The target was the bacterial large ribosomal subunit protein uL29: MKTNELRSMSLEELEEHARELRQEIFNLRFRRTTQPLDNPLQIRITRKNLARTLTVIREYDLGLVSGTGEGR

The starting binder was a 122-residue nanobody, numbered sequentially along its chain: QVQLQESGGGLVQAGGSLRLSCAASGSISGIEVMGWYRQAPGKEREFVATITSSGEKFYADSVKGRFTISRDNAKNTVYLQMNSLKPEDTAVYYCAVLLDDPGDPDGGPAYWGQGTQVTVSS

The site was a helical surface where target Phe26 and Phe30 lay among Gln23, Asn27 and several arginines. Binder Val33, Thr52 and Phe58 covered target Phe26, binder Tyr37, Ala96, Ala110 and Trp112 surrounded target Phe30, and binder Leu98 touched both rings. Acidic residues in all three CDR loops paired with the arginines. All structures and binding outcomes here were predicted by computation, and none was measured.

## Candidate 1

V33M+D106Q replaced a valine resting on target Phe26 and an aspartate salt-bridged to target Arg47. Predicted affinity turned out far lower than that of the parent sequence, the best design so far. No reliable binding arrangement emerged. Added bulk or lost charge could have been responsible.

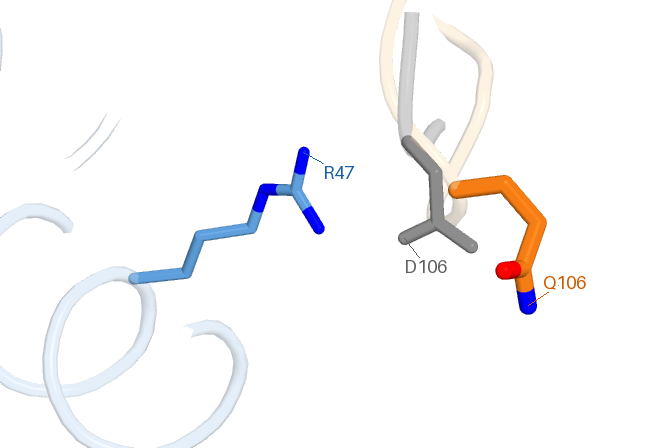
D106Q beside target Arg47, with the old side chain gray, the new one orange and target residues blue. Only one of the repeated predictions is pictured each time, with dashes for its possible hydrogen bonds; the description keeps to bonds found in a majority of the models.

## Candidate 2

F58L+A110L changed the ring lying across target Arg19, Gln23 and Phe26 and the alanine against target Phe30. With both in place, the binder appeared in the model to fall far short of the parent sequence. Leucine may have covered too little at position 58 or crowded position 110.

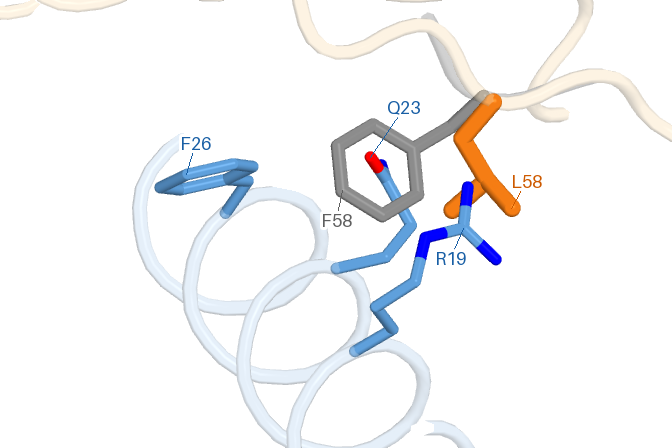
F58L overlaid on the parent complex, with target Arg19, Gln23 and Phe26.

## Candidate 3

In V33I+K57T+L99E, the valine had touched target Phe26, the lysine had made a backbone hydrogen bond to target Arg19, and the leucine had grazed target Arg29. Affinity was expected to drop sharply. The model could not place this binder with confidence, leaving the cause unresolved.

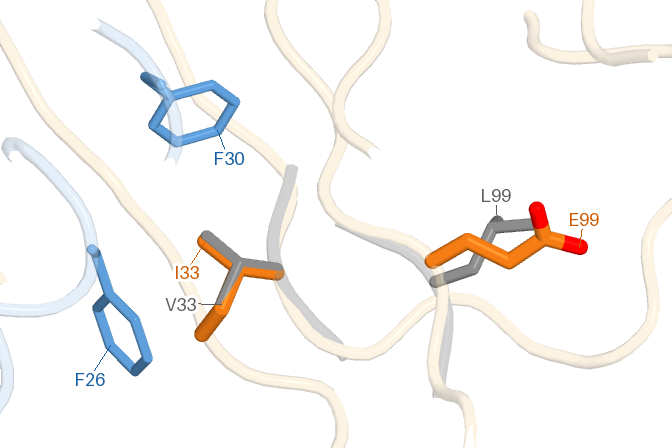
V33I and L99E, with target Phe26 and Phe30.

## Candidate 4

T52Y+A96I enlarged two small residues that met target Phe26 and Phe30, respectively. For this pair, the prediction was much looser binding. One or both positions may have lacked room for a larger side chain.

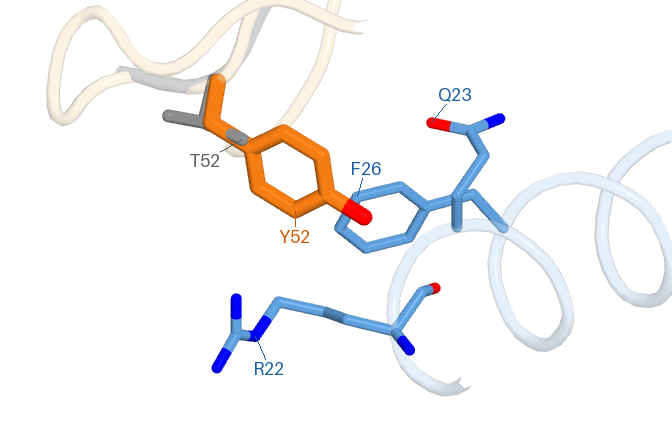
T52Y overlaid on the parent complex, with target Arg22, Gln23 and Phe26.

## Candidate 5

K57Q+D106G altered the residues bonded to target Arg19 and Arg47, respectively. Set against the parent sequence, its computed binding was far inferior. Glycine could not form a salt bridge and may have loosened CDR3, though its effect was not separated from the glutamine's.

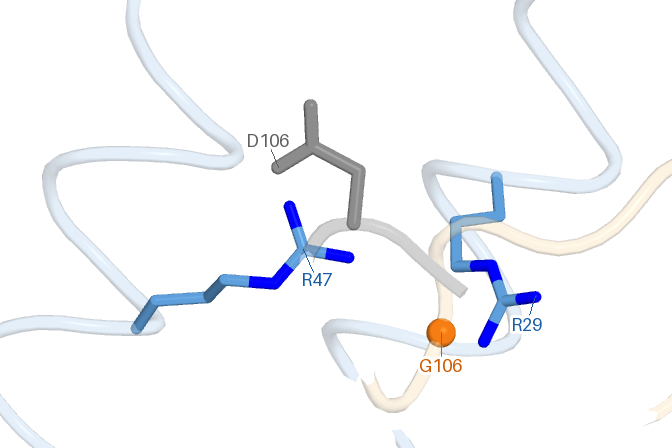
D106G overlaid on the parent complex, with target Arg29 and Arg47.

## Candidate 6

T52S+G107L trimmed the threonine on target Phe26 and added a side chain where glycine had skimmed target Arg29 and Arg47. Modelled affinity came out lower, with no dependable picture of the complex. Losing a methyl group beside the ring, or glycine's backbone freedom, might explain it.

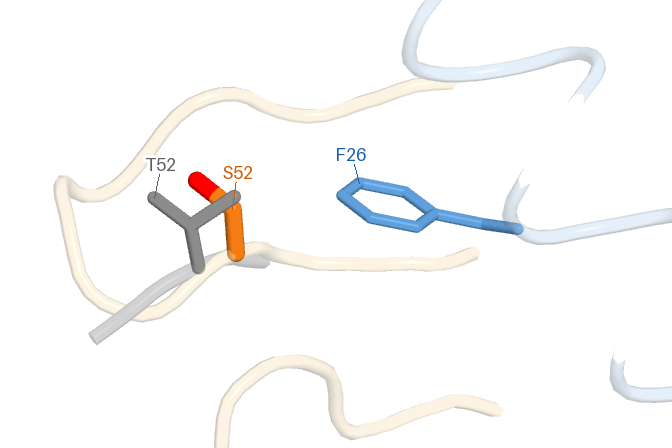
T52S beside target Phe26.

## Candidate 7

F58Y+A110V added a hydroxyl to the ring on target Arg19, Gln23 and Phe26 and enlarged the alanine on target Phe30. So altered, the binder was predicted to underperform the parent sequence badly. Both candidates that enlarged binder Ala110 had fared poorly, suggesting tight space, although neither changed it alone.

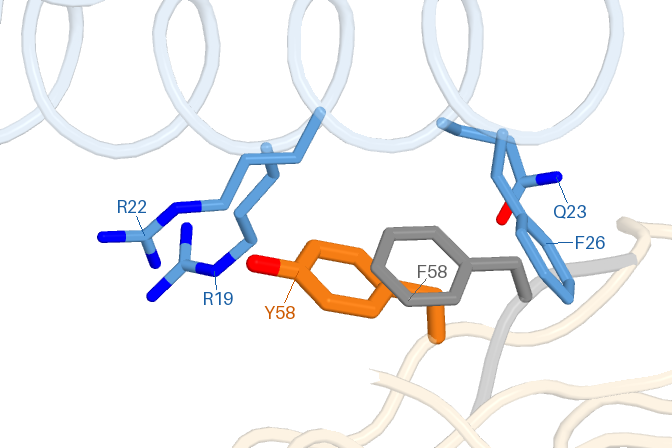
F58Y with target Arg19, Arg22, Gln23 and Phe26.

## Candidate 8

V33A+P109K shortened the valine on target Phe26 and replaced a proline with no lasting target contact. Affinity was expected to stay about level, and the parent sequence was retained.

Binder Ala33 touched both target phenylalanines. Elsewhere, binder Glu32 reached target Phe26, binder Phe58 reached target Arg22, and binder Asp104 paired with target Arg32. The loss of backbone hydrogen bonds to target Arg29 and Arg47 may have offset these gains.

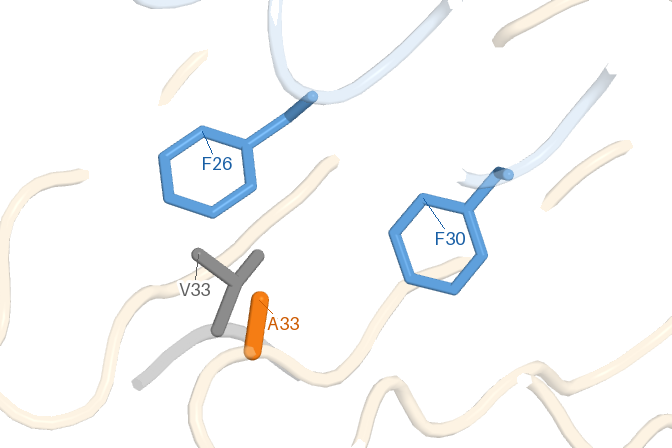
V33A with target Phe26 and Phe30.

## Candidate 9

E32D+L98D shortened the glutamate paired with target Arg29 and replaced the leucine nestled among target Phe26, Arg29 and Phe30. Here the model indicated much looser binding. Burying a carboxylate against two aromatic rings was a plausible cause, since charged groups are costly to remove from water, but the pair was not tested separately.

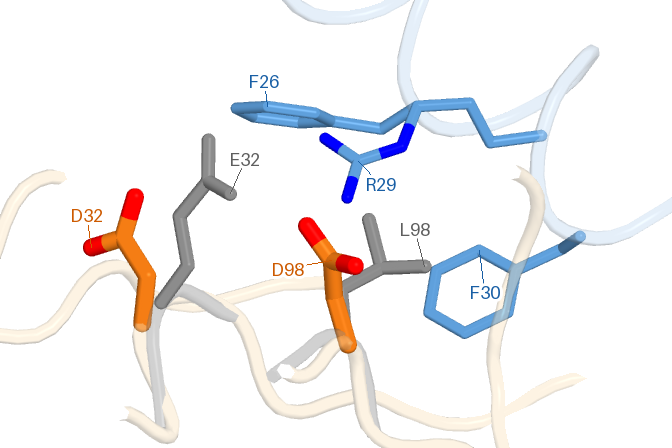
L98D and E32D overlaid on the parent complex, with target Phe26, Arg29 and Phe30.

## Candidate 10

A96L+G108Y enlarged the alanine on target Phe30 and the glycine whose backbone bonded to target Arg29. Compared with the parent sequence, predicted binding was far poorer. Crowding at the ring or a distorted CDR3 could each account for this.

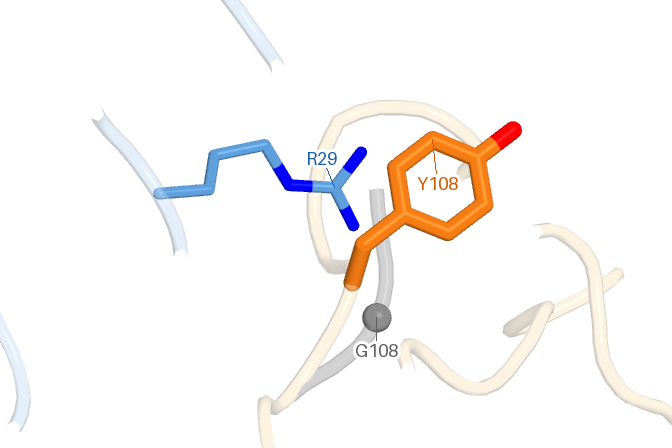
G108Y overlaid on the parent complex, with target Arg29.

## Candidate 11

F58Y+L99I changed the ring spanning target Arg19, Gln23 and Phe26 and the leucine that brushed target Arg29. Predicted affinity turned out higher, and this became the parent sequence.

Binder Tyr58 kept the ring's contacts and added target Arg22, binder Ile99 made a backbone hydrogen bond to target Arg29, and binder Thr50 settled against target Gln23. Binder Glu56 lost its salt bridge to target Arg22, and binder Asp106 released target Arg47. Either substitution could have supplied the gain, but tyrosine's acceptance here pointed toward A110V as the trouble in candidate 7.

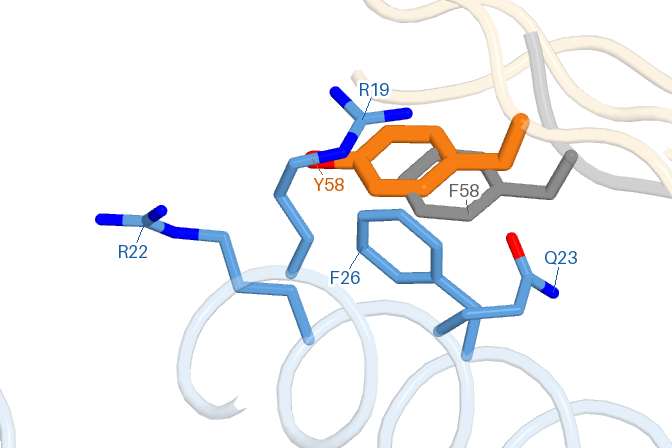
F58Y among target Arg19, Arg22, Gln23 and Phe26.

## Candidate 12

T50Y+K57R+Y58F replaced the threonine hydrogen-bonded to target Gln23, the lysine bonded to target Arg19, and the tyrosine across target Arg19, Arg22, Gln23 and Phe26. With these in place, the modelled binder appeared to outbind the parent sequence, and all three were carried forward.

Binder Tyr50 lay against target Gln23, Phe26, Asn27 and Phe30 and hydrogen-bonded to that asparagine, including its backbone, while binder Tyr37 lost its own bond there. Binder Arg57 kept the backbone bond, and binder Phe58 left target Arg22, which paired again with binder Glu56. The new tyrosine's reach was a plausible source of the gain, though no candidate isolated it.

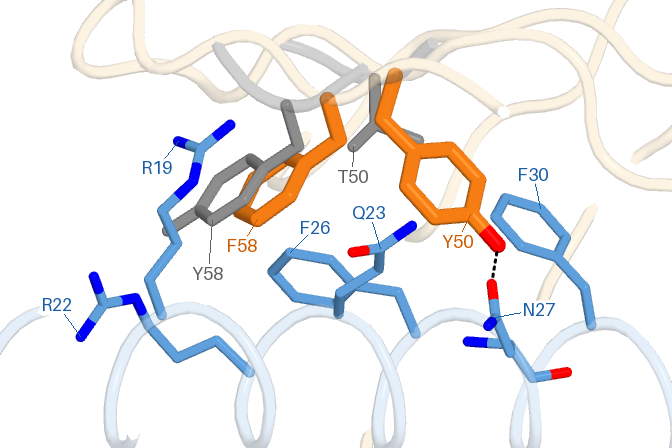
T50Y and Y58F, with target Arg19, Arg22, Gln23, Phe26, Asn27 and Phe30.

## Candidate 13

E32Q+D106V+G108W altered two partners of target Arg29, along with binder Asp106, which by then touched target Ile43 and formed salt bridges with target Arg32 and Arg44. Affinity was predicted to fall steeply. Removing two negative charges facing arginines may have contributed, as may putting tryptophan in place of a loop glycine.

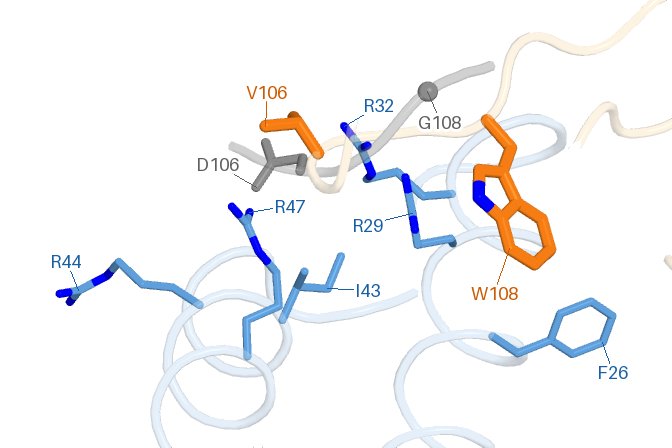
D106V and G108W, with target Phe26, Arg29, Arg32, Ile43, Arg44 and Arg47.

## Candidate 14

R57W+A96L+D106Y replaced the arginine bonded to target Arg19, the alanine on target Phe30 and the aspartate paired with target Arg32 and Arg44. For this combination, computed binding was far looser. No convincing complex was obtained, so crowding and lost charge pairing remained only possible explanations.

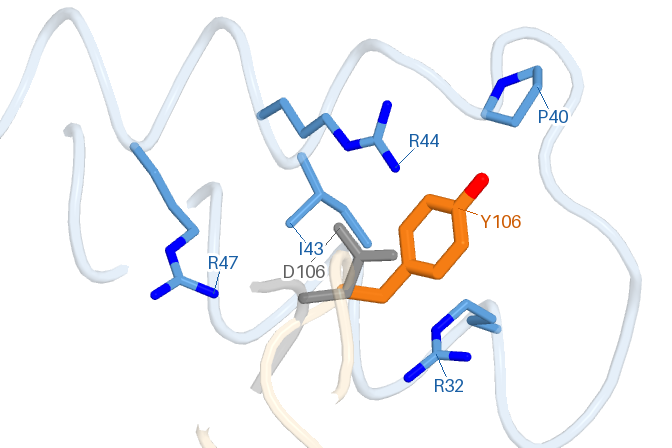
D106Y with target Arg32, Pro40, Ile43, Arg44 and Arg47.

## Candidate 15

G30S+E32N changed two CDR1 residues, a glycine without a persistent target contact and the glutamate salt-bridged to target Arg29. Set against the parent sequence, its predicted binding was superior, and both substitutions were kept.

Binder Ser30 still made no regular contact, and binder Asn32 only grazed target Phe26. Binder Asp100 took over the salt bridge to target Arg29, and binder Gly108 gained a backbone hydrogen bond to target Arg32, while binder Tyr50 lost its bond to the backbone of target Asn27. The benefit may have been indirect, with CDR3 engaging the arginines more fully once CDR1 stopped competing for one.

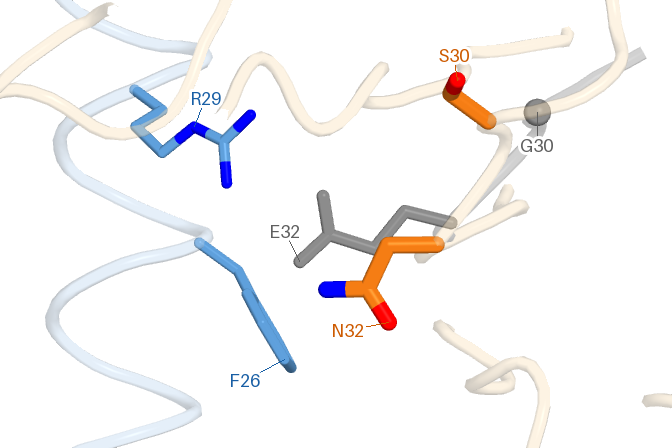
E32N and G30S, with target Phe26 and Arg29.

## Candidate 16

L98W+D106E enlarged the leucine among target Phe26, Arg29 and Phe30 and lengthened the aspartate paired with target Arg32 and Arg44. Computed affinity came out far lower. Since charge was preserved, shape was the likelier problem, through either tryptophan's bulk or glutamate's extra reach.

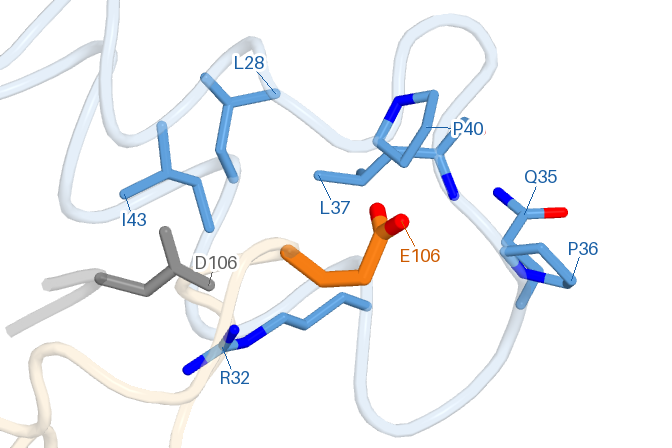
D106E overlaid on the parent complex, with target residues including Arg32, Pro40 and Ile43.

## Candidate 17

In T52K+P105V+G107L, the threonine had touched target Phe26, the proline had met target Arg44 and Arg47, and the glycine's backbone had bonded to target Arg29. Carrying these, the binder was predicted to trail the parent sequence by a wide margin. Lysine may have been repelled by the positive surface, or CDR3 may have needed proline and glycine to hold its shape.

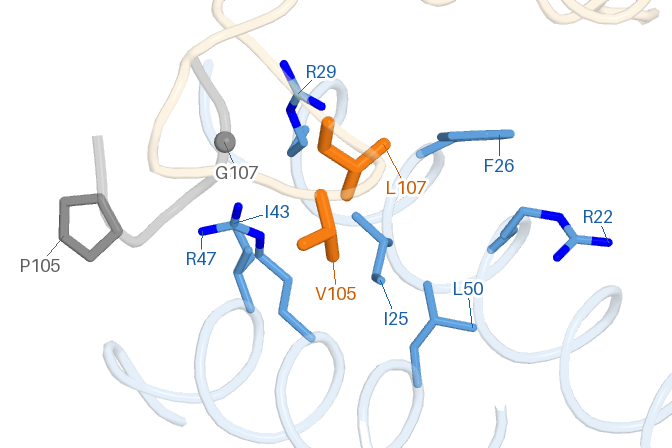
G107L and P105V overlaid on the parent complex, with target residues including Phe26, Arg29, Ile43 and Arg47.

## Candidate 18

V33I+E56D+A96W enlarged the residues on target Phe26 and Phe30 and shortened the glutamate bridging target Arg19 and Arg22. Affinity was expected to decrease greatly. Every candidate that enlarged binder Ala96 had done similarly, consistent with little room there, though other substitutions were always present.

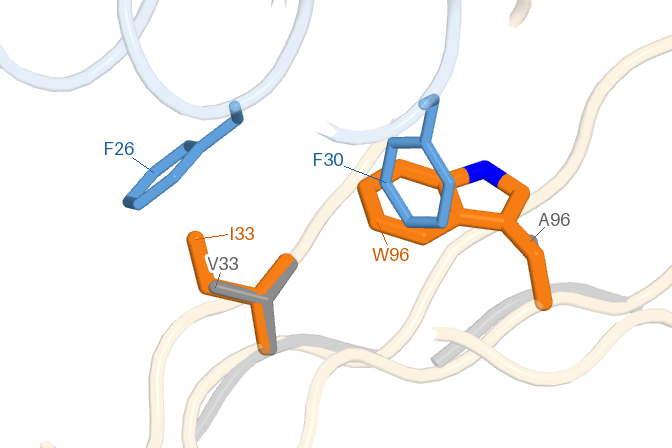
A96W and V33I overlaid on the parent complex, with target Phe26 and Phe30.

## Candidate 19

L98F+P109I+Y111L replaced the leucine touching target Arg29 and both phenylalanines, plus two residues in glancing contact with target Arg29 and Phe30. For this set, the prediction was much weaker binding. A rigid ring may have fitted position 98 poorly, but no trustworthy structure was available to check this.

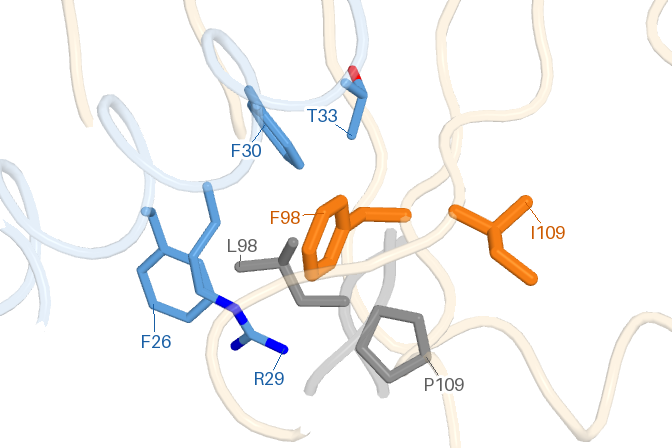
L98F and P109I, with target Phe26, Arg29, Phe30 and Thr33.

## The resulting design

Candidate 15 was the best overall: QVQLQESGGGLVQAGGSLRLSCAASGSISSINVMGWYRQAPGKEREFVAYITSSGERFYADSVKGRFTISRDNAKNTVYLQMNSLKPEDTAVYYCAVLIDDPGDPDGGPAYWGQGTQVTVSS

It carried G30S+E32N+T50Y+K57R+L99I, with position 58 back at phenylalanine. Its predicted binding was far better than the starting binder's, and its interface was modelled with moderate confidence.

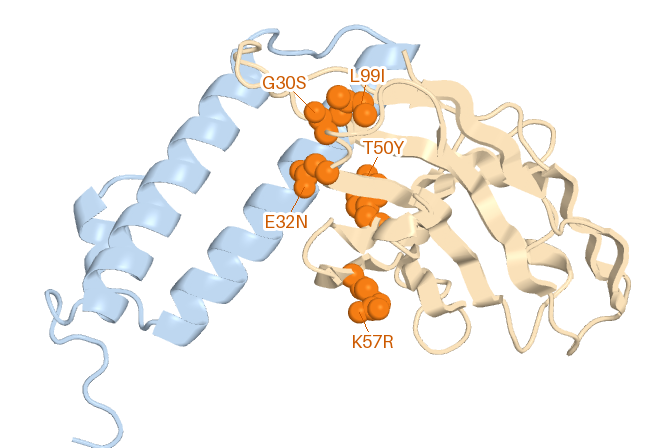
The whole final complex, with the target pale blue, the binder pale orange and side chains that differ from the start as orange spheres.

## What the predictions favored

The predictions favored a close-fitting, largely hydrophobic cover for target Phe26 and Phe30. On the binder, this meant aromatic rings at Tyr37, Tyr50, Phe58 and Trp112, an aliphatic Leu98, and small side chains at Val33, Thr52, Ala96 and Ala110. Binder Tyr50 and Trp112 also offered hydrogen bonds to target Asn27 and Thr33, respectively.

Around that core, they favored well-placed acids: binder Glu56 for target Arg19 and Arg22, binder Asp100 for target Arg29, and binder Asp106 for target Arg32 and Arg44. The acid at binder position 32 was dispensable in the final design. CDR3 held the arginines through backbone hydrogen bonds as well, at binder Ile99, Asp104, Pro105, Gly107 and Gly108.

Because substitutions always came in groups, the cautions rested on recurring patterns. The predictions disfavored candidates that enlarged binder positions 33, 52, 96 or 110, replaced binder Leu98 or Asp106, or put bulky side chains in place of binder Gly107 or Gly108.